The starting design was a 113-residue nanobody (VHH) modelled against the reductase component of 4-hydroxyphenylacetate 3-monooxygenase from Methylopila, where it lay across a helix and a neighbouring strand. All structures and binding outcomes described here were computed, and none was measured experimentally.

Target sequence: MTAKDKSAARFREAMSRVPMAVHVVTTDGPGGRHGATATAVTSVTDAPPTLLVCLNRTSAIAAKALANGIVAVSTLREDHEPVARAFARSSGGRPDDRFEVGRWERRVTGAPVLVDAIASFEGRVTATHEVGSHVVLMVELDGVIAPETEREGLLYRRRAYASAAEARAADPADA

Starting nanobody: EVQLVESGGGVVQPGGSLRLSCVASRIIYNPDIMAWYRQTPGNQRDWLATITRSGFGYYADSVKGRFTVSRDNAKNTVYLQMNSLRPEDTALYYCRDNSKQYWGQGTLVTVSS

Modelled complex:
């Protein structure tokens, strides 16, 4: 194992401990419809409202998002683990059956948006930045939905799915 | 007001090669995400390739290995090198600035057997 391999392994171990919200990144357009489960999504600024999304630059979702120029990000509820798993698959030979899991609609951009998500965001990919194996997509938002009824989010930690509510309930100090 | 102008189209035999160019009308225009599409009779517009500012290319399966997208940022020019052309590659070819959604007017490629 090289020094680079040990450093990469240490990085992956450390990152696996960080609880991450789970999203599905989707797109549609001339390049076709696709979607993938992702955790590397964050707010950049609200002026104008902008997210970033980091994707493996050889992935189908990166290729199609860049072909279409639009993306949607649907932040998953604690009970959306089946959606997360469906969109995390490498299902060679069965394209787009993942959209049969969950209810999807088109709103502002034409990208599929999960109807019952905690929040959804959609917009245009206005810039990119490549770092190693990944591409960072800067997404200026054209639509944002935050339903009035707030639900607990799905988390990803230690390479497993968890609920924020379940984790809080297990803390004896929270009495 | 930016116009994208494709060039390099023409008639070529099967197995031949062509290089398309897409140039912006203004030198200070700094496109980020540029793409190539083609349209056949019947109004289907197919995505072919996308190139990022740094030069990383993405390709549709139908052209992977035969087409190469590249760019010269100093000239605001994007290229599509097309090798091993087939009759089904006959189409009107467009470039597009996918960040700003500007289309070119197209250049015709005819692959005749």
């Amino acid at each position: 194992m090289t020094a680079k391999d040990k450093s990469a392994a240490r990085f992956r171990e450390a990152m696996s401990r960080v609880p991450m919200a789970v999203h599905v990144v989707t797109t549609d357009g001339p390049g076709g419809r696709h979607g993938a489960t992702a955790t590397a999504v964050t707010s950049v600024t609200d002026a104008p409202p902008t997210l970033l999304v980091c994707l493996n630059r050889t992935s189908a979702i990166a290729a199609k998002a860049l072909a279409n120029g639009i993306v949607a990000v649907s932040t998953l509820r604690e009970d959306h683990e089946p959606v997360a798993r469906a969109f995390a698959r490498s299902s060679g030979g069965r394209p787009d059956d993942r959209f049969e899991v969950g209810r999807w609609e088109r709103r502002v951009t034409g990208a599929p948006v999960l109807v019952d998500a905690i929040a959804s965001f959609e917009g245009r990919v206005t810039a990119t930045h490549e770092v190693g194996s990944h591409v960072v997509l800067m997404v200026e938002l054209d639509g944002v939905i935050a339903p009035e009824t707030e639900r607990e989010g799905l988390l990803y930690r230690r390479r497993a799915y968890a609920s924020a509510a379940e984790a809080r309930a297990a803390d004896p100090a929270d009495a | 007001e930016v116009q994208l102008v494709e060039s390099g189209g023409g008639v070529v035999q099967p197995g031949g090669s062509l290089r398309l160019s897409c140039v912006a009308s203004r030198i200070i225009y700094n496109p980020d995400i540029m793409a190539w599409y083609r349209q056949t009779p019947g109004n289907q517009r197919d995505w072919l390739a996308t190139i990022t500012r740094s030069g990383f290319g993405y390709y549709a399966d139908s052209v992977k290995g035969r087409f190469t997208v590249s760019r010269d940022n100093a000239k605001n020019t994007v290229y599509l090198q097309m090798n091993s052309l087939r009759p089904e590659d006959t189409a009107l070819y467009y470039c597009r600035d996918n960040s700003k959604q500007y289309w070119g007017q197209g250049t015709l490629v005819t692959v005749s057997s």

Residues are numbered sequentially along each chain, not by an antibody scheme. On the target helix, L66 was surrounded by binder residues I33, T50 and Y58, while the binder's N98 hydrogen-bonded to the backbone. The target strand from V125 to E130 met D32 and I33 of CDR1, S99 of CDR3, and T52, S54 and F56 of CDR2. The nanobody's framework residues Y37 and W47 covered target P30 and A67.

The first design carried the replacement Y58→T in CDR2. The tyrosine had rested against target R57, A62, A63 and L66 and hydrogen-bonded to the R57 backbone. The modelled interface deteriorated, and the starting design remained the current lead. No reliable pose emerged, but threonine was probably too short to span the loop and helix as the ring had.

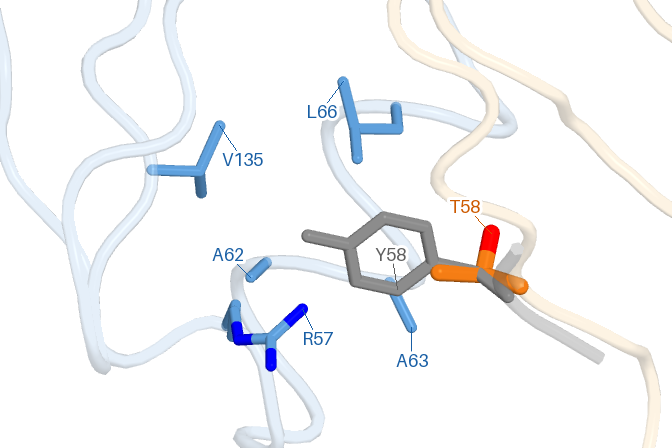
Y58→T is shown with the old side chain in gray, the new one in orange, and target R57, A62, A63, L66 and V135 in blue. Here and below, any dashes link polar atoms that lie close in one sampled model; the text goes by what most predictions agree on, which may be fewer bonds.

In CDR3, S99→Y replaced a serine that lay against target T126. The modelled interface deteriorated sharply, and the serine was kept. The nanobody could not be placed with confidence, plausibly because a bulky ring had no room so close to the target strand.

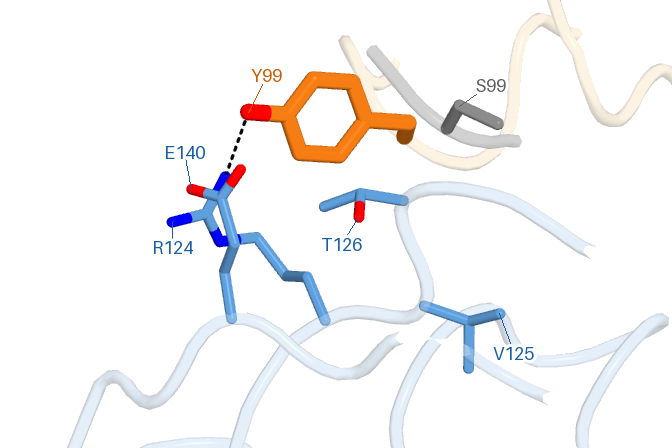
S99→Y is shown beside target R124, V125, T126 and E140.

I33→P altered the CDR1 residue that bridged target L66 on the helix and V125 and T128 on the strand. A large deterioration of the modelled interface followed, leaving the current lead unchanged. The pose was too uncertain to yield contacts. Proline restricts the backbone and removes its amide hydrogen, so it may have distorted the loop that also carried binder D32.

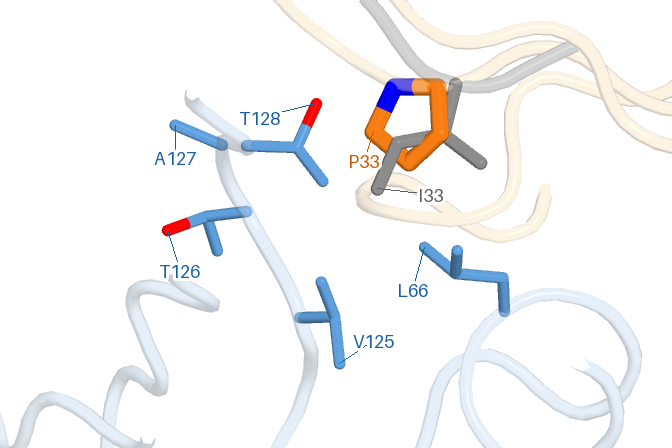
I33→P is shown with target L66 and the stretch from V125 to T128.

The next design, F56→H, changed a CDR2 phenylalanine that leaned on target R57 and E130. The modelled interface deteriorated, and the replacement was dropped. Histidine touched E130 and formed a hydrogen bond to it, but lost R57. The new polar contact apparently did not make up for a larger, less polar ring lying against the arginine.

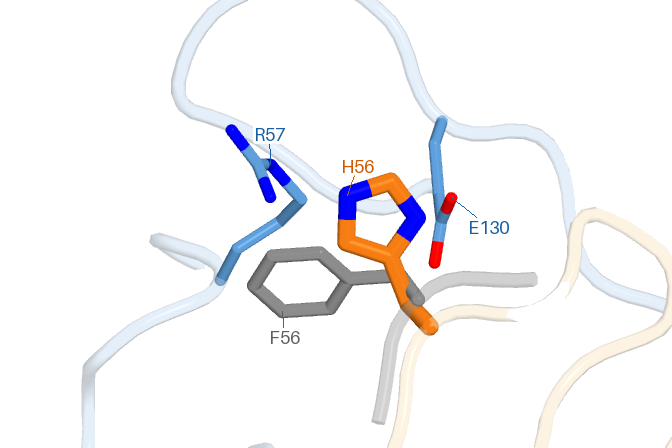
F56→H is shown near target R57 and E130.

F56→Y added a hydroxyl to the same ring, which in the current lead contacted target R57 and E130. The modelled interface was essentially unchanged, and phenylalanine stayed. Tyrosine kept the contact with R57 but not with E130, suggesting that a six-membered aromatic ring against the arginine was the more important feature.

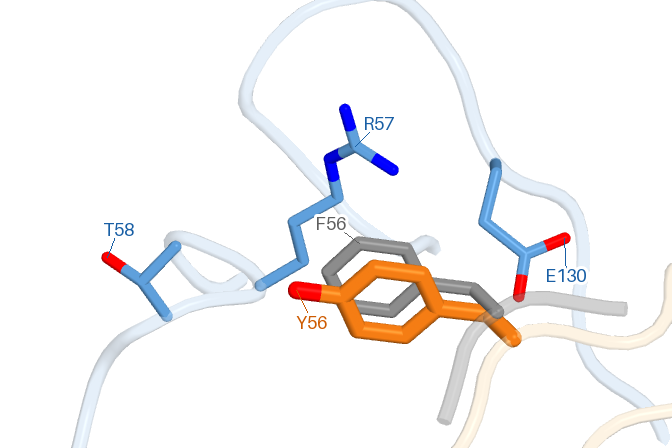
F56→Y is shown with target R57, T58 and E130.

With T50→G, the binder gave up a CDR2 side chain that had touched target L66. The modelled interface deteriorated greatly, so threonine was retained. No dependable pose was obtained. Glycine likely left a gap beside the leucine and may also have loosened the binder's own strand, which a β-branched residue tends to stabilize.

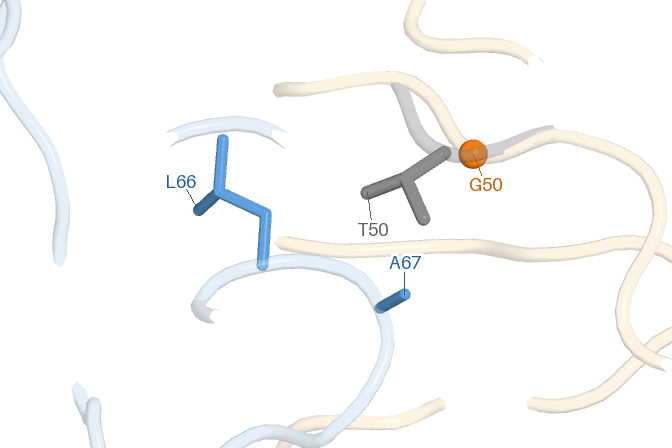
T50→G is shown opposite target L66 and A67.

I33→V removed one carbon from the binder side chain that contacted target L66, V125 and T128. The modelled interface improved, and this design became the current lead. Valine still met L66 and T128, though no longer V125. Elsewhere, binder D32 gained packing against target T128, and binder S54 gained a backbone hydrogen bond to target E130. The smaller hydrophobic group may have let the surrounding loops settle closer to the strand.

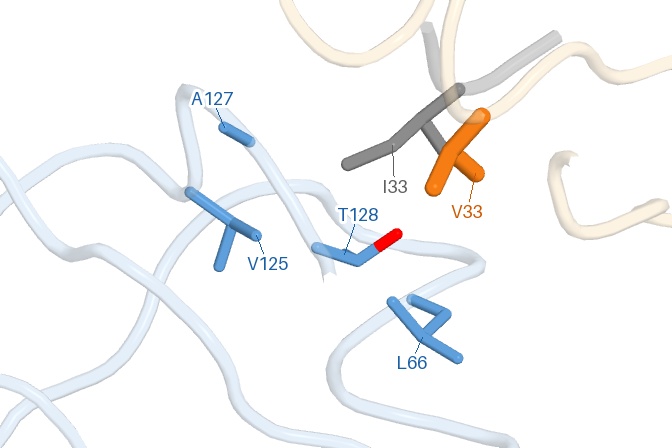
I33→V is shown among target L66, V125, A127 and T128.

On the V33 background, F56→L replaced a ring whose contact was now with target R57. The result was a steep deterioration of the modelled interface, and the design was set aside. Its placement was uncertain, but comparison with tyrosine suggested that this position needed a flat aromatic face and that hydrophobicity alone was insufficient.

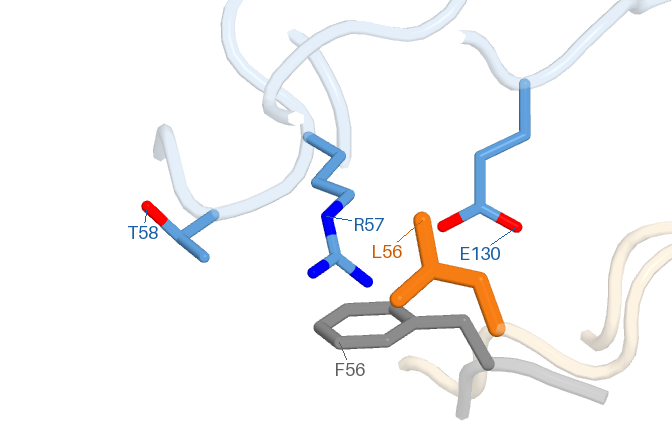
F56→L is shown alongside target R57, T58 and E130.

D32→E lengthened a CDR1 aspartate that sat against target A127 and T128 and hydrogen-bonded to both the backbone and the side chain of T128. The modelled interface deteriorated severely, and aspartate was kept. There was no trustworthy pose to inspect. Because the charge was preserved, the likely cause was geometric, with the extra methylene carrying the carboxylate past its partners.

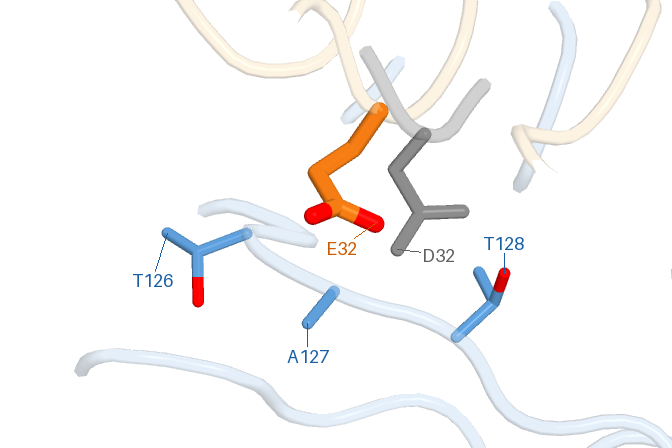
D32→E is shown facing target T126, A127 and T128.

V33→R introduced a long, charged side chain where the binder's valine touched target L66 and T128. Relative to the current lead, the modelled interface deteriorated, and valine stayed. Arginine contacted L66 and V125 and hydrogen-bonded to the V125 backbone, while binder F56 and Y58 picked up contacts with target E130. However, the D32 and S54 contacts that had arrived with valine disappeared, and binder T50 lost target L66. Making room for arginine seemed to displace its neighbours.

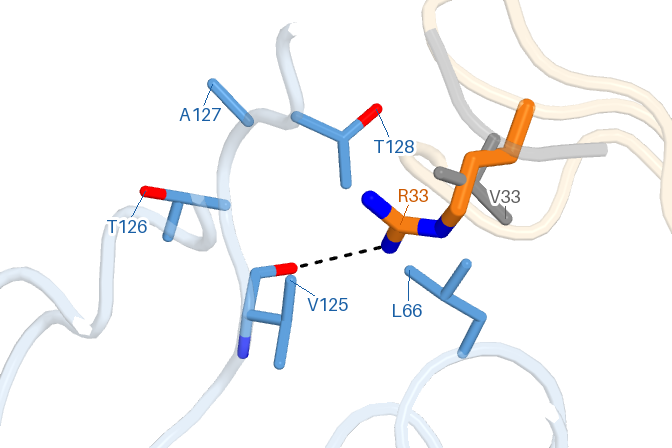
V33→R is shown with target L66, V125, T126, A127 and T128.

S99→A took the hydroxyl off the CDR3 serine next to target T126. This design's modelled interface deteriorated, and it was not carried forward. Alanine still touched T126, but binder N98 lost its hydrogen bond to the backbone of target A67, and the extra D32 and S54 contacts were again absent. The hydroxyl may have helped position CDR3, although the local contact did not show how.

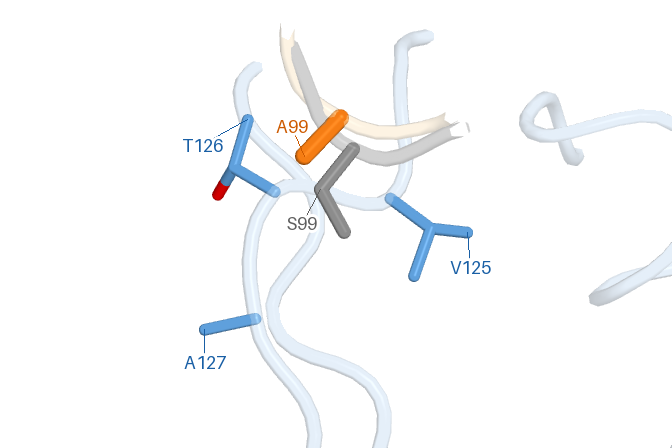
S99→A is shown next to target V125, T126 and A127.

In F56→M, a flexible thioether chain took the place of the binder's ring against target R57. The modelled interface deteriorated by a wide margin, and the current lead stood. As with leucine, no convincing pose was found. Both non-aromatic replacements had caused large losses, which strengthened the inference that the arginine was best met by a ring.

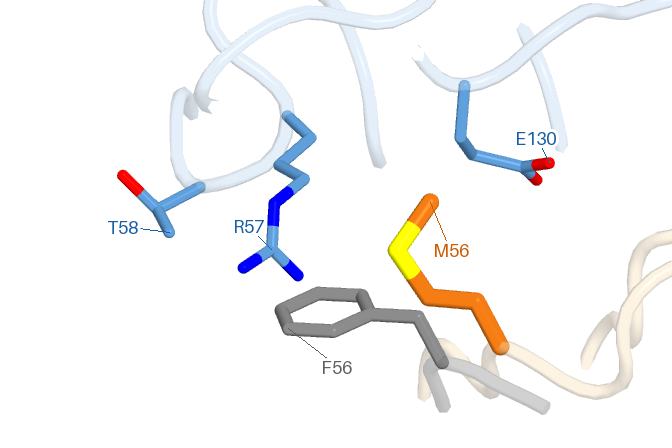
F56→M is shown close to target R57, T58 and E130.

S99→D put a negative charge at the binder position that contacted target T126. The modelled interface deteriorated, and serine was again retained. The nanobody adopted a different pose, in which the aspartate only grazed target V144. A carboxylate was perhaps poorly tolerated at the original site; together with tyrosine and alanine, it pointed to a preference for a small, neutral, polar residue.

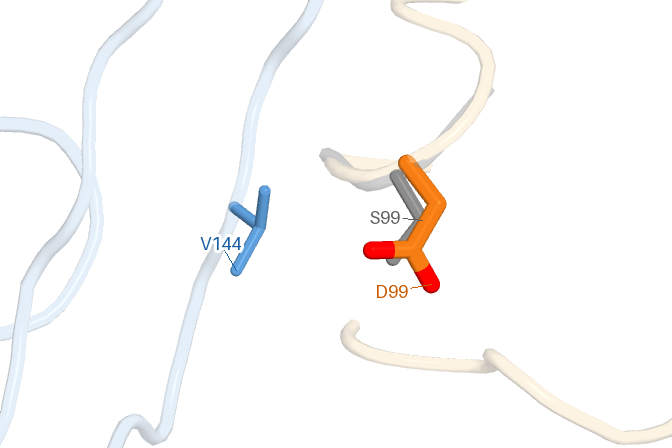
S99→D is shown near target V144, with the earlier binder superposed on the new pose.

N98→S shortened the CDR3 residue that hydrogen-bonded to the backbone of target L66 and A67. The modelled interface improved substantially, and the design, carrying both V33 and S98, became the current lead. Serine preserved those hydrogen bonds. Binder R96 now lay against target P30 and bonded to the A67 backbone, and binder F56 regained target E130. In exchange, binder V33 and W47 lost contact with target T128 and P30, respectively, and binder S54 lost its backbone bond to E130. Making the same bonds with a shorter side chain probably drew CDR3 toward the end of the helix and brought R96 within reach.

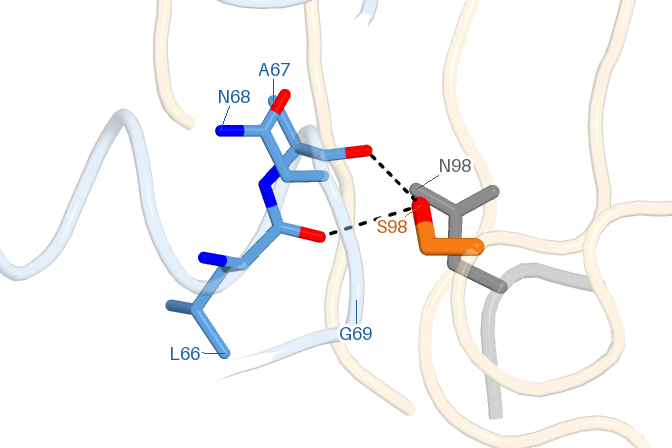
N98→S is shown beside target L66, A67, N68 and G69.

D32→S replaced the binder aspartate that touched target A127 and bonded to the backbone and side chain of T128. A pronounced deterioration of the modelled interface resulted, and aspartate remained. Serine kept only the bond to the T128 backbone. Taken with the glutamate result, this suggested that the site required both a carboxylate and the particular reach of aspartate.

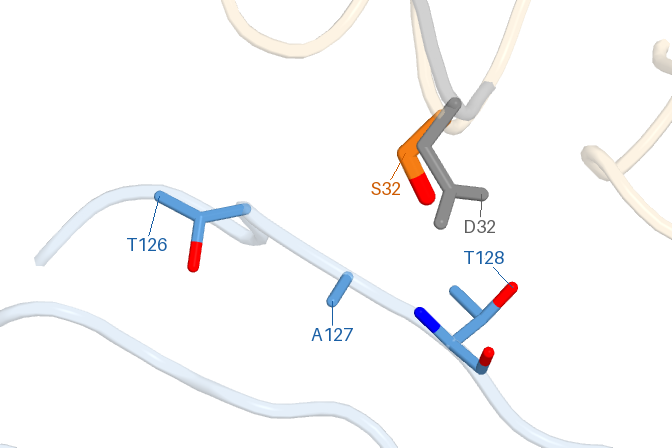
D32→S is shown with target T126, A127 and T128.

S98→T added a methyl group to the binder serine that bonded to the backbone of target L66 and A67. The modelled interface deteriorated heavily, and serine was kept. Threonine held the L66 bond but merely pressed against A67. Binder R96 lost target P30 and binder F56 lost target E130, although binder S54 recovered its backbone bond to E130 and binder S99 its contact with target T126. The branch probably obstructed the close approach that serine allowed.

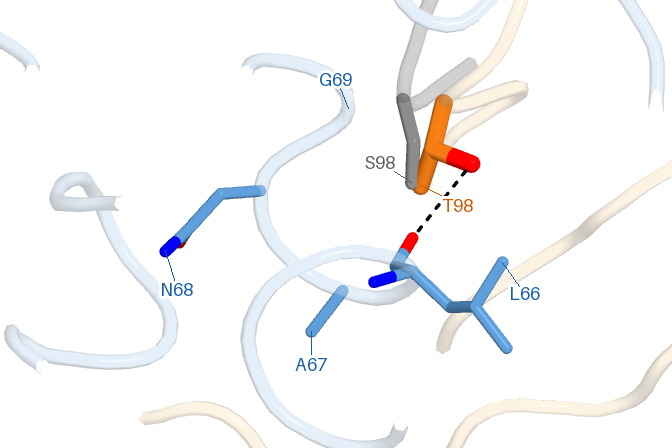
S98→T is shown against target L66, A67, N68 and G69.

The best design overall was I33→V/N98→S, whose modelled interface was confidently predicted and greatly improved over that of the starting design.

Final nanobody: EVQLVESGGGVVQPGGSLRLSCVASRIIYNPDVMAWYRQTPGNQRDWLATITRSGFGYYADSVKGRFTVSRDNAKNTVYLQMNSLRPEDTALYYCRDSSKQYWGQGTLVTVSS

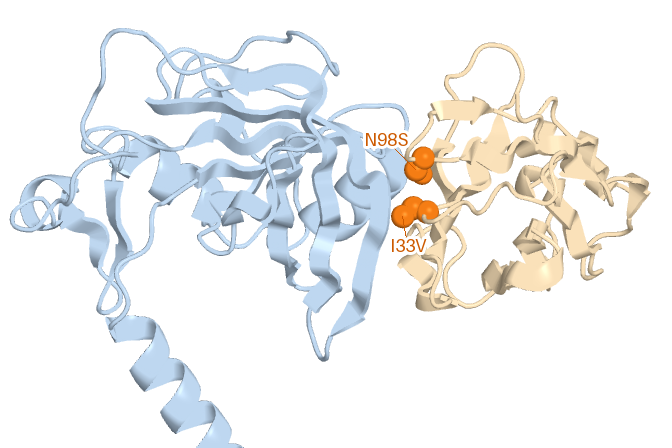
The whole final complex is shown with the target in pale blue, the binder in pale orange, and the side chains of binder V33 and S98 as orange spheres.

Against this target, the predictions favored a binder that enclosed L66 and hydrogen-bonded to the exposed backbone on either side of it. Around target L66, they favored a compact hydrophobic valine at binder position 33, threonine at 50, and tyrosine at 58, which also reached target R57. Binder position 56 did best with phenylalanine or tyrosine against that arginine. Along the strand, the preferred binder residues were aspartate at 32, bonded to target T128, and serine at 99, which in the final model bonded to the backbone of target V125. At the end of the helix, serine was favored at binder position 98, with binder R96 bonding to the backbone of target A67 and N68. Binder T52 and S54 engaged target E130, and framework Y37, W47 and W103 covered the target's P30–G31 loop, but these residues, like R96, were never varied.

The predictions disfavored proline or arginine at binder position 33, glycine at 50, threonine at 58, and histidine or especially a non-aromatic chain at 56. They also weighed against lengthening D32 or removing its carboxylate, branching at 98, and adding bulk or charge or removing the hydroxyl at 99. Both predicted gains came from slightly shortening a side chain while keeping its hydrophobic or hydrogen-bonding role.